# Substitutions in a minibinder against a halobacterial oxidoreductase

The binder covered a mixed surface on its target, a TIGR03618 family F420-dependent PPOX class oxidoreductase from Halobacteria. The site comprised a positively charged stretch running from a loop into a helix, strands bearing nonpolar side chains, and neighbouring loops with aromatic and polar residues.

Target sequence: MASIPAEFQDLFEKQTFAHIATLLPNGAPHVTPVWIDYDADADRLLVNTERDRRKEKNVRNDPRVAVSMTDPDNPYRMLSVTGEVDELTTDGAREHIDELAQRYVGEDEYPNPIQTERVLVSIRPDHVSHFEG

Starting binder, 74 residues: SLEALVKALNDQIIALEIDLDGIEAGLDMVAGKEELKELRAALIDALNKVTKEKKKVEPKFNVANPEYQRLKSQ

Computed backbone of the complex, before any changes:
Amino acid sequence: MASIPAEFQDLFEKQTFAHIATLLPNGAPHVTPVWIDYDADADRLLVNTERDRRKEKNVRNDPRVAVSMTDPDNPYRMLSVTGEVDELTTDGAREHIDELAQRYVGEDEYPNPIQTERVLVSIRPDHVSHFEG
Amino acid sequence: SLEALVKALNDQIIALEIDLDGIEAGLDMVAGKEELKELRAALIDALNKVTKEKKKVEPKFNVANPEYQRLKSQ
Repeated sequence: MASIPAEFQDLFEKQTFAHIATLLPNGAPHVTPVWIDYDADADRLLVNTERDRRKEKNVRNDPRVAVSMTDPDNPYRMLSVTGEVDELTTDGAREHIDELAQRYVGEDEYPNPIQTERVLVSIRPDHVSHFEG
Repeated sequence: SLEALVKALNDQIIALEIDLDGIEAGLDMVAGKEELKELRAALIDALNKVTKEKKKVEPKFNVANPEYQRLKSQ
């Protein structure tokens, strides 16, 4: 178990894009950029996705993930997490993506189409790397 | 063979799902938004068609299916 350093938690208060790696059924990596959040009380990274997306299916099959991000204001400042998904829930997931929409794009509600249900993905940090050049 | 067909359809489904994940990331970045919405709709339609085709052929292929084995033994 590892914690996100307090001096890097500002990354979750601005428009940081993270990249999440998940495992395809054949074990190969799948990586996309994502909006990222952090629940400091629970010490969990949060990713919001949609039911039945490939990344959501991947973590249901194999919960191992990695997340990497750089500071949008300093590309030589980075945070990298290896961990596991330990919760997938629809509870509060719609409200959460609306909060992210406010932070990332300034909209009161998530502006893009939703086909199924939003899913909140909670990631337990197992190893944290950070660097500031 | 039917086994090869099912595998190919499954591979196609996964490839479409990977592309759909990428389109959502693009929508979250707001670049080219209307064009991405159209592509998203087309990918969902393609996924539905390939999934339906897979469902048509899977029962004929799956000789290890317990219900199929039970009925055959009657």

All structures and outcomes were computed, and none was tested in the laboratory. Each round modified the current lead, initially the starting design, which met the target mainly through its first helix.

## Round 1: p.Asp21Glu

The p.Asp21Glu variant was predicted to bind about as well as the current lead. In helix 1, the longer acid kept the salt bridge to target Lys55 and the hydrogen bonds to the Arg54 and Lys55 backbone. It traded a hydrogen bond to target His30 for a salt bridge to Arg53, apparently an even exchange.

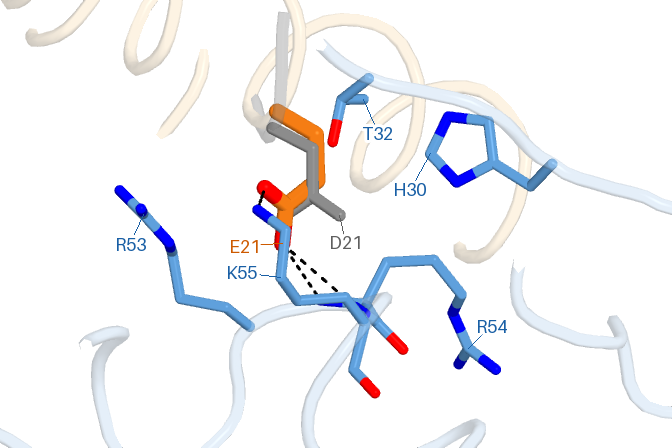
Binder p.Asp21Glu, with the old side chain gray, the new one orange, and target residues including His30, Arg53 and Lys55 blue. Each close-up shows one of several predicted models, with close polar atoms joined by dashes; the discussion ignores those that don't recur across predictions.

## Round 2: p.Ile14Asp

The p.Ile14Asp substitution rendered the binder less potent in the prediction. Ile14, in helix 1, had grazed target Leu24, Pro25 and Arg54, whereas aspartate only brushed Arg54. A charged group probably suited this partly nonpolar edge poorly.

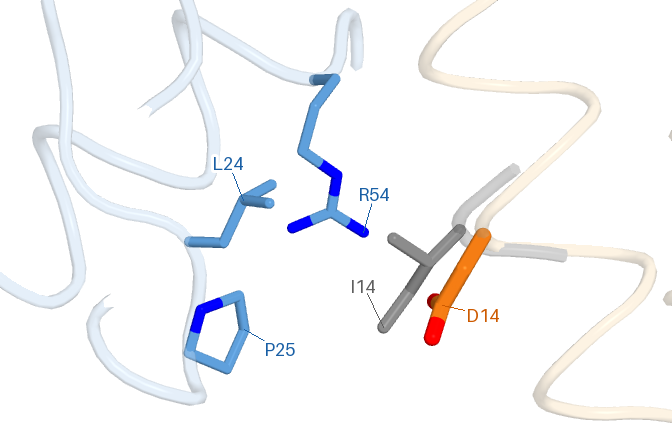
Binder p.Ile14Asp beside target Leu24, Pro25 and Arg54.

## Round 3: p.Asp28Trp

As modelled, p.Asp28Trp looked like a worse binder than the current lead. Asp28, late in helix 1, lay against target Trp35 and Tyr110 and hydrogen-bonded to Tyr110 and Asn112. Tryptophan added contact with target Val34 but lost the Asn112 bond, suggesting that extra bulk could not replace a polar fit.

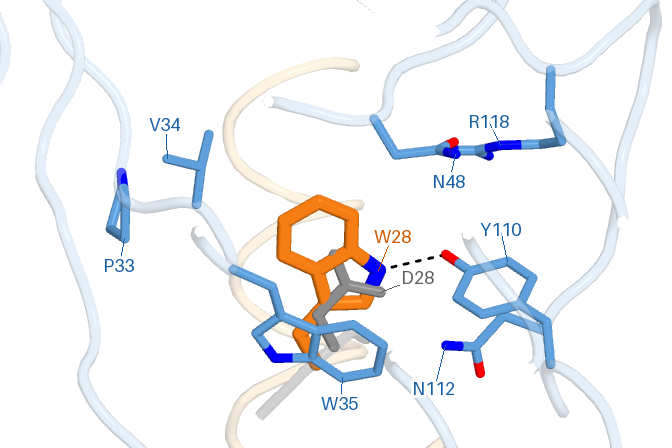
Binder p.Asp28Trp among target Val34, Trp35, Tyr110 and Asn112.

## Round 4: p.Val30Ile

With p.Val30Ile, predicted binding stayed about the same. Neither side chain made lasting contact with the target from this helix 1 position, so the added carbon presumably had little to act on. Valine was retained.

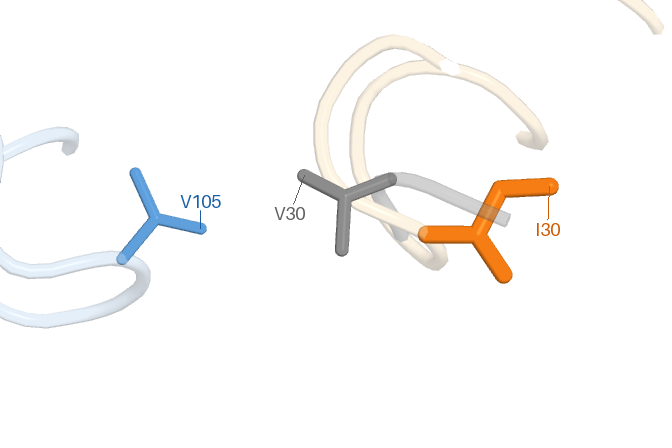
Binder p.Val30Ile with target Val105.

## Round 5: p.Glu17Tyr

The p.Glu17Tyr substitution made predicted binding far weaker. Glu17, in helix 1, had formed salt bridges with target Arg54 and Lys57. The variant could not be placed reliably on the target, leaving open whether lost charge or added bulk was responsible.

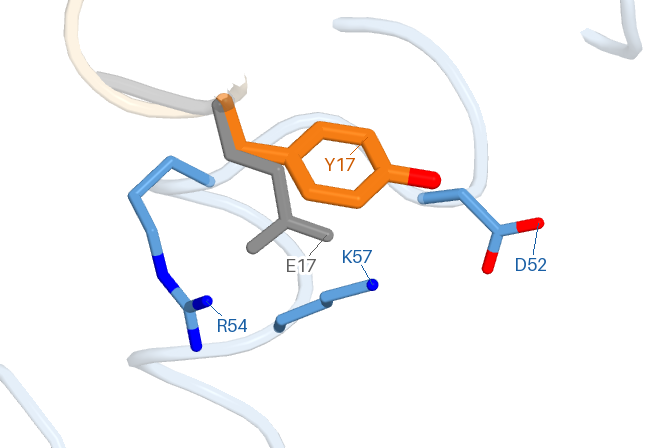
Binder p.Glu17Tyr with target Asp52, Arg54 and Lys57.

## Round 6: p.Arg40Asn

The modelled p.Arg40Asn variant looked neither better nor worse than the current lead. Arg40, in helix 2, had rested on target Pro113, while asparagine only skimmed Arg53 and Gln115. New contacts elsewhere, including those from binder Glu24 to target Thr49 and Lys55, may have compensated. Arginine stayed.

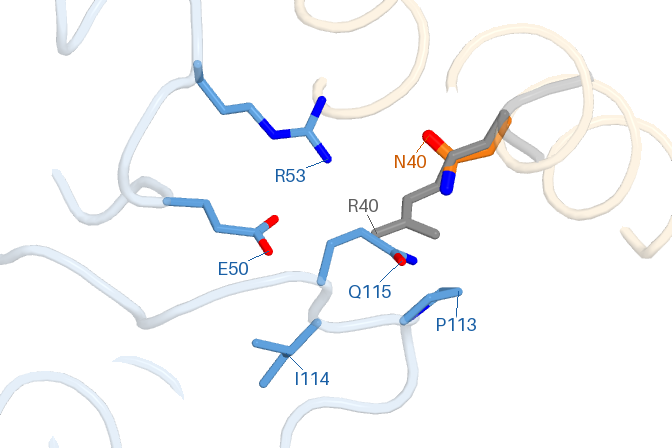
Binder p.Arg40Asn near target Arg53, Pro113 and Gln115.

## Round 7: p.Ala25Tyr

For p.Ala25Tyr, the prediction was weaker binding. Ala25, in helix 1, sat against target Pro33, and tyrosine kept that contact while also reaching Phe17. The added packing did not explain the decline, although binder Arg40 now lay near target Arg53, a possible source of repulsion.

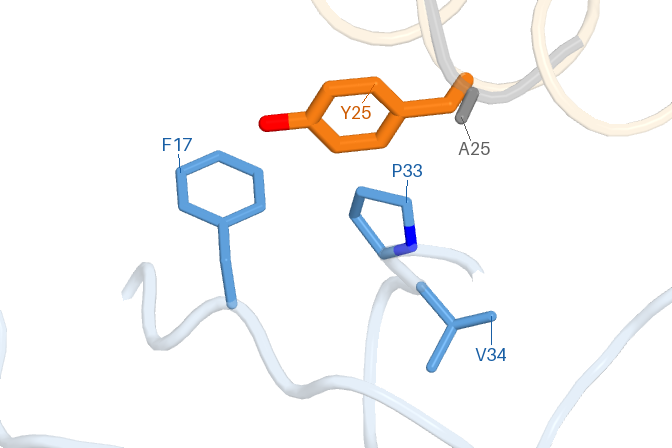
Binder p.Ala25Tyr beside target Phe17, Pro33 and Val34.

## Round 8: p.Asp28Pro

The p.Asp28Pro substitution lowered the binder's expected affinity. Proline still touched target Trp35 but gave up the hydrogen bonds to Tyr110 and Asn112, along with packing against Tyr110. Those losses were a likely cause, and proline may also have strained the helix.

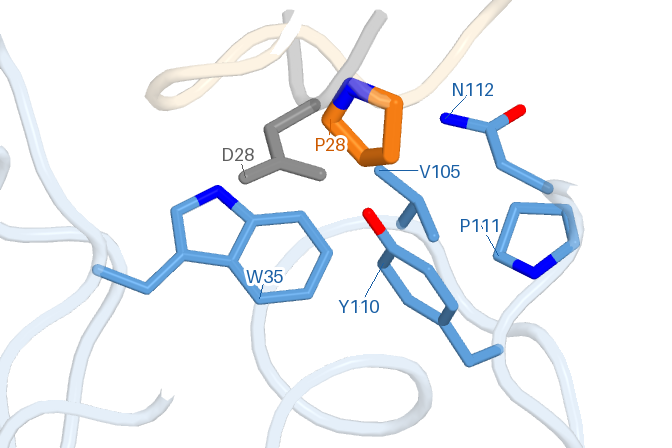
Binder p.Asp28Pro with target Trp35, Tyr110 and Asn112.

## Round 9: p.Asp21Val + p.Met29Ile

In the prediction, p.Asp21Val + p.Met29Ile looked like a far worse binder than the current lead. No dependable binding arrangement emerged. Valine could not reproduce the polar bonds of Asp21, and isoleucine might have disturbed the contact of Met29, in helix 1, with target Phe17. Their effects could not be separated.

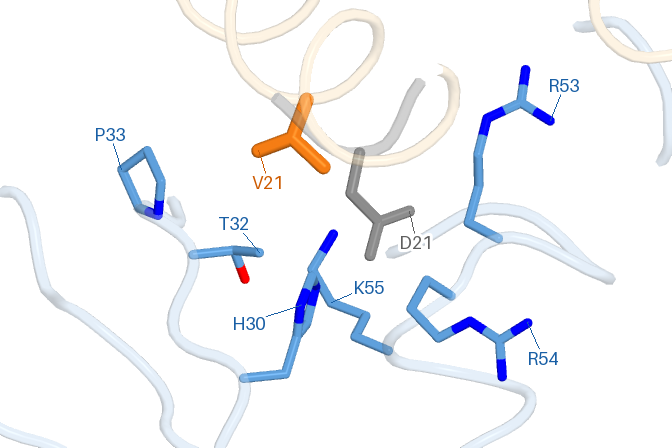
Binder p.Asp21Val with target His30, Arg54 and Lys55.

## Round 10: p.Lys7Arg + p.Pro59Ala

The p.Lys7Arg + p.Pro59Ala variant was predicted to bind better and became the current lead. Neither position touched the target consistently, before or after, so contacts offered no explanation. Replacing proline may have steadied helix 2, but Arg7 in helix 1 could also have contributed. Both substitutions were carried forward.

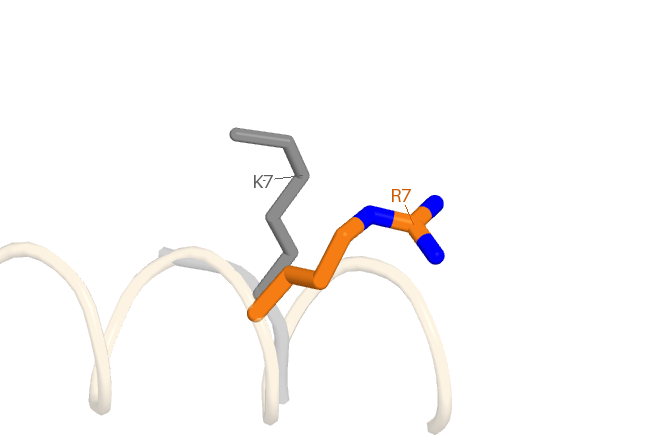
Binder p.Lys7Arg, with no target residue near enough to show.

## Round 11: p.Asp21Glu

Applied to the new lead, p.Asp21Glu left predicted potency about the same and was not kept. Glutamate again exchanged the hydrogen bond to target His30 for a salt bridge to Arg53, while preserving the bonds to Lys55 and the nearby backbone. Either acid appeared to suit this site.

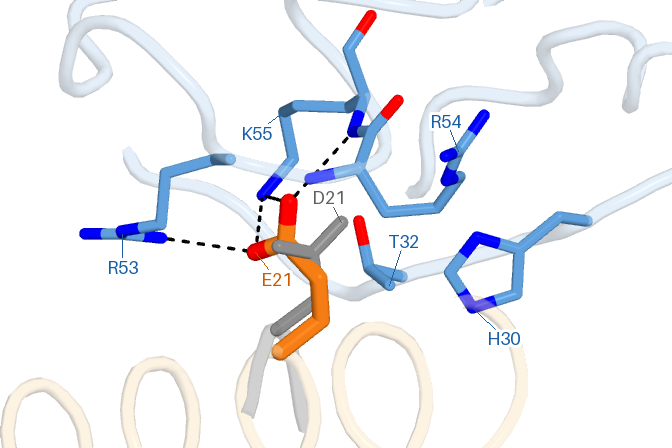
Binder p.Asp21Glu among target His30, Arg53, Arg54 and Lys55.

## Round 12: p.Asp21Phe

The computed p.Asp21Phe variant looked far worse than the current lead, and its placement on the target was uncertain. Phenylalanine offered a large nonpolar ring where aspartate had paired with target Lys55 and hydrogen-bonded to His30 and the backbone. Given the tolerance for glutamate, this pointed to a need for a carboxylate.

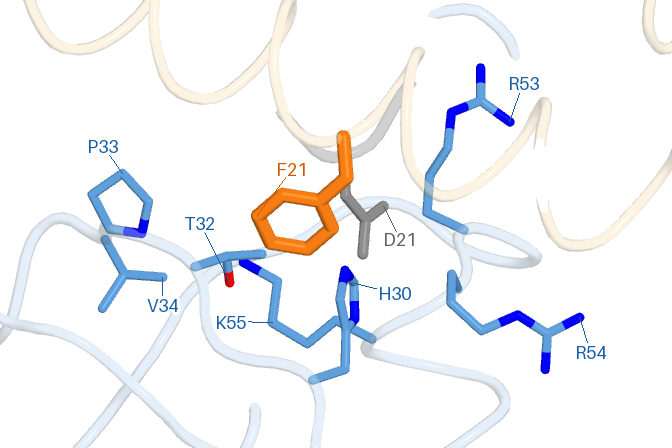
Binder p.Asp21Phe with target His30, Arg54 and Lys55.

## Round 13: p.Ile14Trp + p.Ile18Asp

With p.Ile14Trp + p.Ile18Asp, expected binding fell sharply, and no trustworthy complex was obtained. Ile18, in helix 1, had nestled against target Leu24 and His30, where burying a charge would probably be costly. Tryptophan might also have crowded position 14, so neither substitution could be blamed alone.

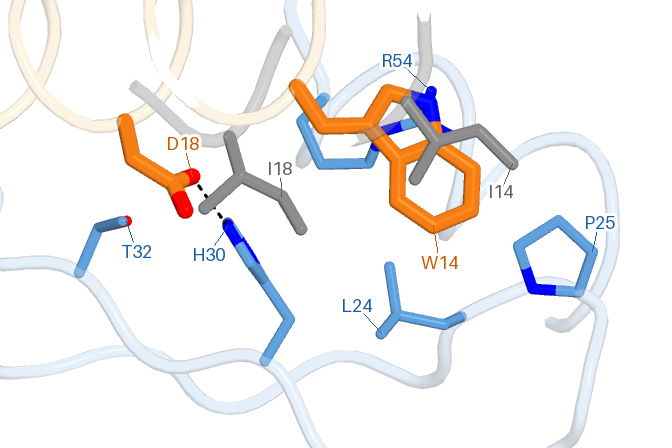
Binder p.Ile14Trp + p.Ile18Asp with target Leu24, Pro25, His30 and Arg54.

## Round 14: p.Glu17Tyr + p.Glu24Asp

Together, p.Glu17Tyr + p.Glu24Asp rendered the binder less potent as modelled. Tyrosine lay against target Asp52, Arg54 and Lys57 without the former salt bridges. Further along helix 1, Asp24 behaved like Glu24, pairing with target Arg53 while sitting near the like-charged Glu50. Round 5 made tyrosine the likelier cause, although the decline here was smaller.

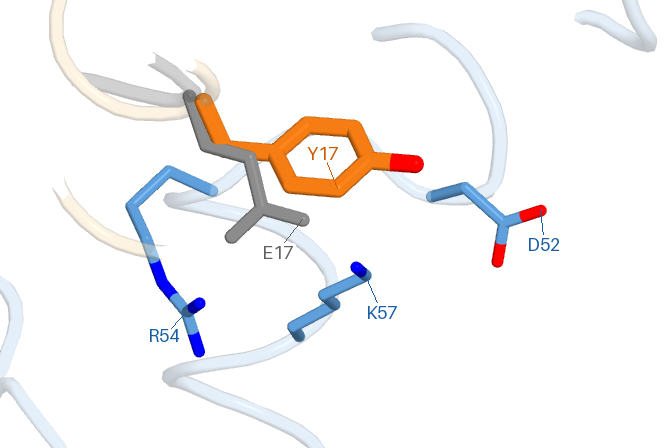
Binder p.Glu17Tyr beside target Asp52, Arg54 and Lys57.

## Round 15: p.Asp28Asn

The p.Asp28Asn variant looked like a better binder in the prediction and became the current lead. Asparagine preserved the packing and the hydrogen bonds to target Tyr110 and Asn112, and its backbone gained a hydrogen bond to Trp35. A neutral amide of similar size may have been easier to shield from water beside these aromatic rings.

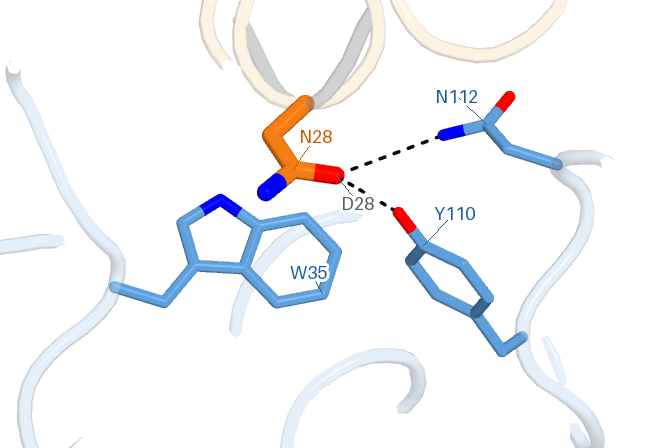
Binder p.Asp28Asn among target Trp35, Tyr110 and Asn112.

## Round 16: p.Gly32His

For p.Gly32His, computed binding was far worse. Gly32, in the loop between the helices, had lightly touched target Asn112, whereas histidine found no stable partner. Binder Lys33 gained a hydrogen bond to that asparagine, but binder Leu20 and Lys37 lost contact with target Arg53 and Pro113, respectively. The turn may have depended on glycine's backbone freedom.

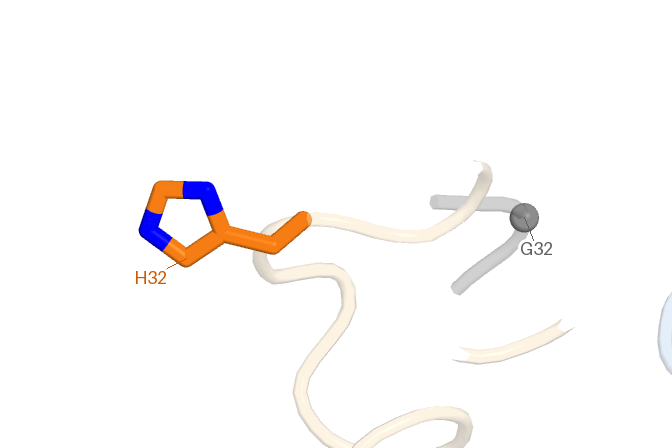
Binder p.Gly32His, with the old binder overlaid on the new pose and no target residue close enough to show.

## Round 17: p.Glu17Gly

The p.Glu17Gly substitution made predicted binding far stronger and joined the current lead. Glycine gave up the salt bridges to target Arg54 and Lys57, and some packing elsewhere lapsed, including that of binder Asn28 against target Tyr110. However, binder Ile14 and Ile18 now pressed against target Arg54, and binder Asp21 against target Lys55. Removing the side chain plausibly let its neighbours settle closer, which would also fit the poor results with bulky tyrosine.

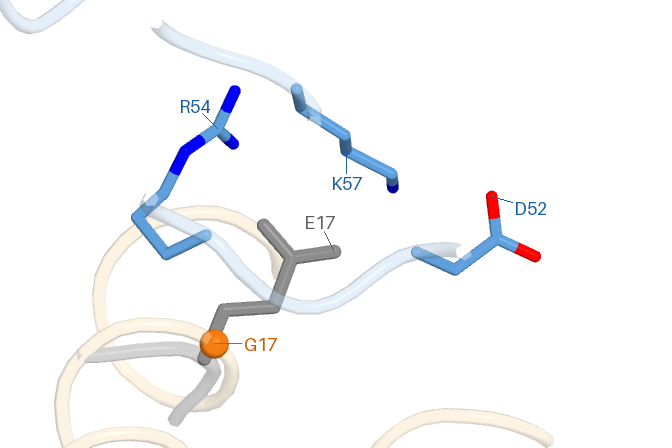
Binder p.Glu17Gly near target Asp52, Arg54 and Lys57.

## Round 18: p.Ile14Asp + p.Ile18Tyr

As modelled, p.Ile14Asp + p.Ile18Tyr looked far worse than the current lead. Asp14 gained a salt bridge to target Arg54 but lost contact with Pro25, while Tyr18 kept the partners of Ile18. Binder Asp21 lost its hydrogen bond to target His30 and its packing against Lys55, suggesting that the pair had unsettled the adjacent polar site.

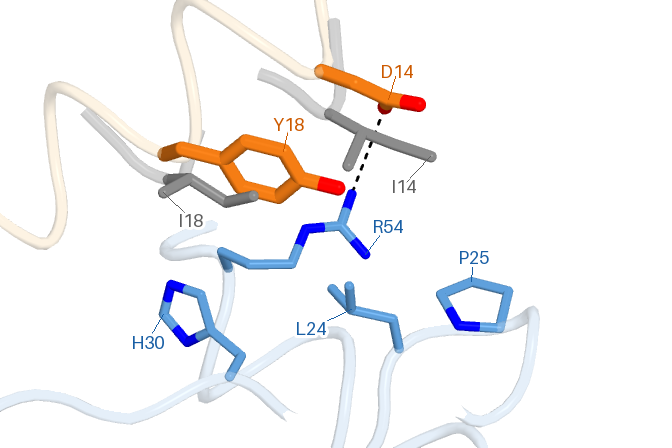
Binder p.Ile14Asp + p.Ile18Tyr with target Leu24, Pro25, His30 and Arg54.

## The best design and what the target favored

The best design came from round 17 and carried p.Lys7Arg + p.Glu17Gly + p.Asp28Asn + p.Pro59Ala. It was predicted to bind far better than the starting design, with a confidently modelled interface.

Final sequence: SLEALVRALNDQIIALGIDLDGIEAGLNMVAGKEELKELRAALIDALNKVTKEKKKVEAKFNVANPEYQRLKSQ

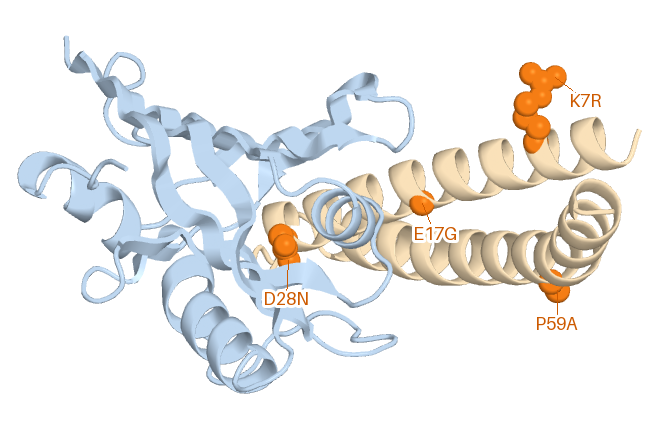
The whole final complex, with the target pale blue, the binder pale orange and the side chains that differ from the start as orange spheres.

The predictions favored an interface carried by helix 1, with acids facing the target's basic stretch. Binder position 21 accepted aspartate or glutamate against target Lys55 and its neighbouring backbone, while binder Glu24 paired with target Arg53, Lys55 and Arg118. Nonpolar residues flanked these acids: binder Ile14 and Ile18 covered target Leu24, Pro25, His30 and Arg54, and binder Ala25 and Met29 covered the patch at target Phe17 and Pro33. Position 28 did best with a compact, neutral side chain able to hydrogen-bond to target Tyr110 and Asn112. Helix 2 added support along the target loop from Pro111 to Gln115, through binder Arg40, Ile44, Leu47 and Thr51.

The predictions also favored glycine at binder positions 17 and 32, and Arg7 with Ala59 as a pair. They disfavored tyrosine at 17 or 25, a nonpolar residue at 21, tryptophan or proline at 28, aspartate at 14, and both joint replacements of the isoleucines at 14 and 18. Around target Arg54, close fit appeared to count for more than additional salt bridges.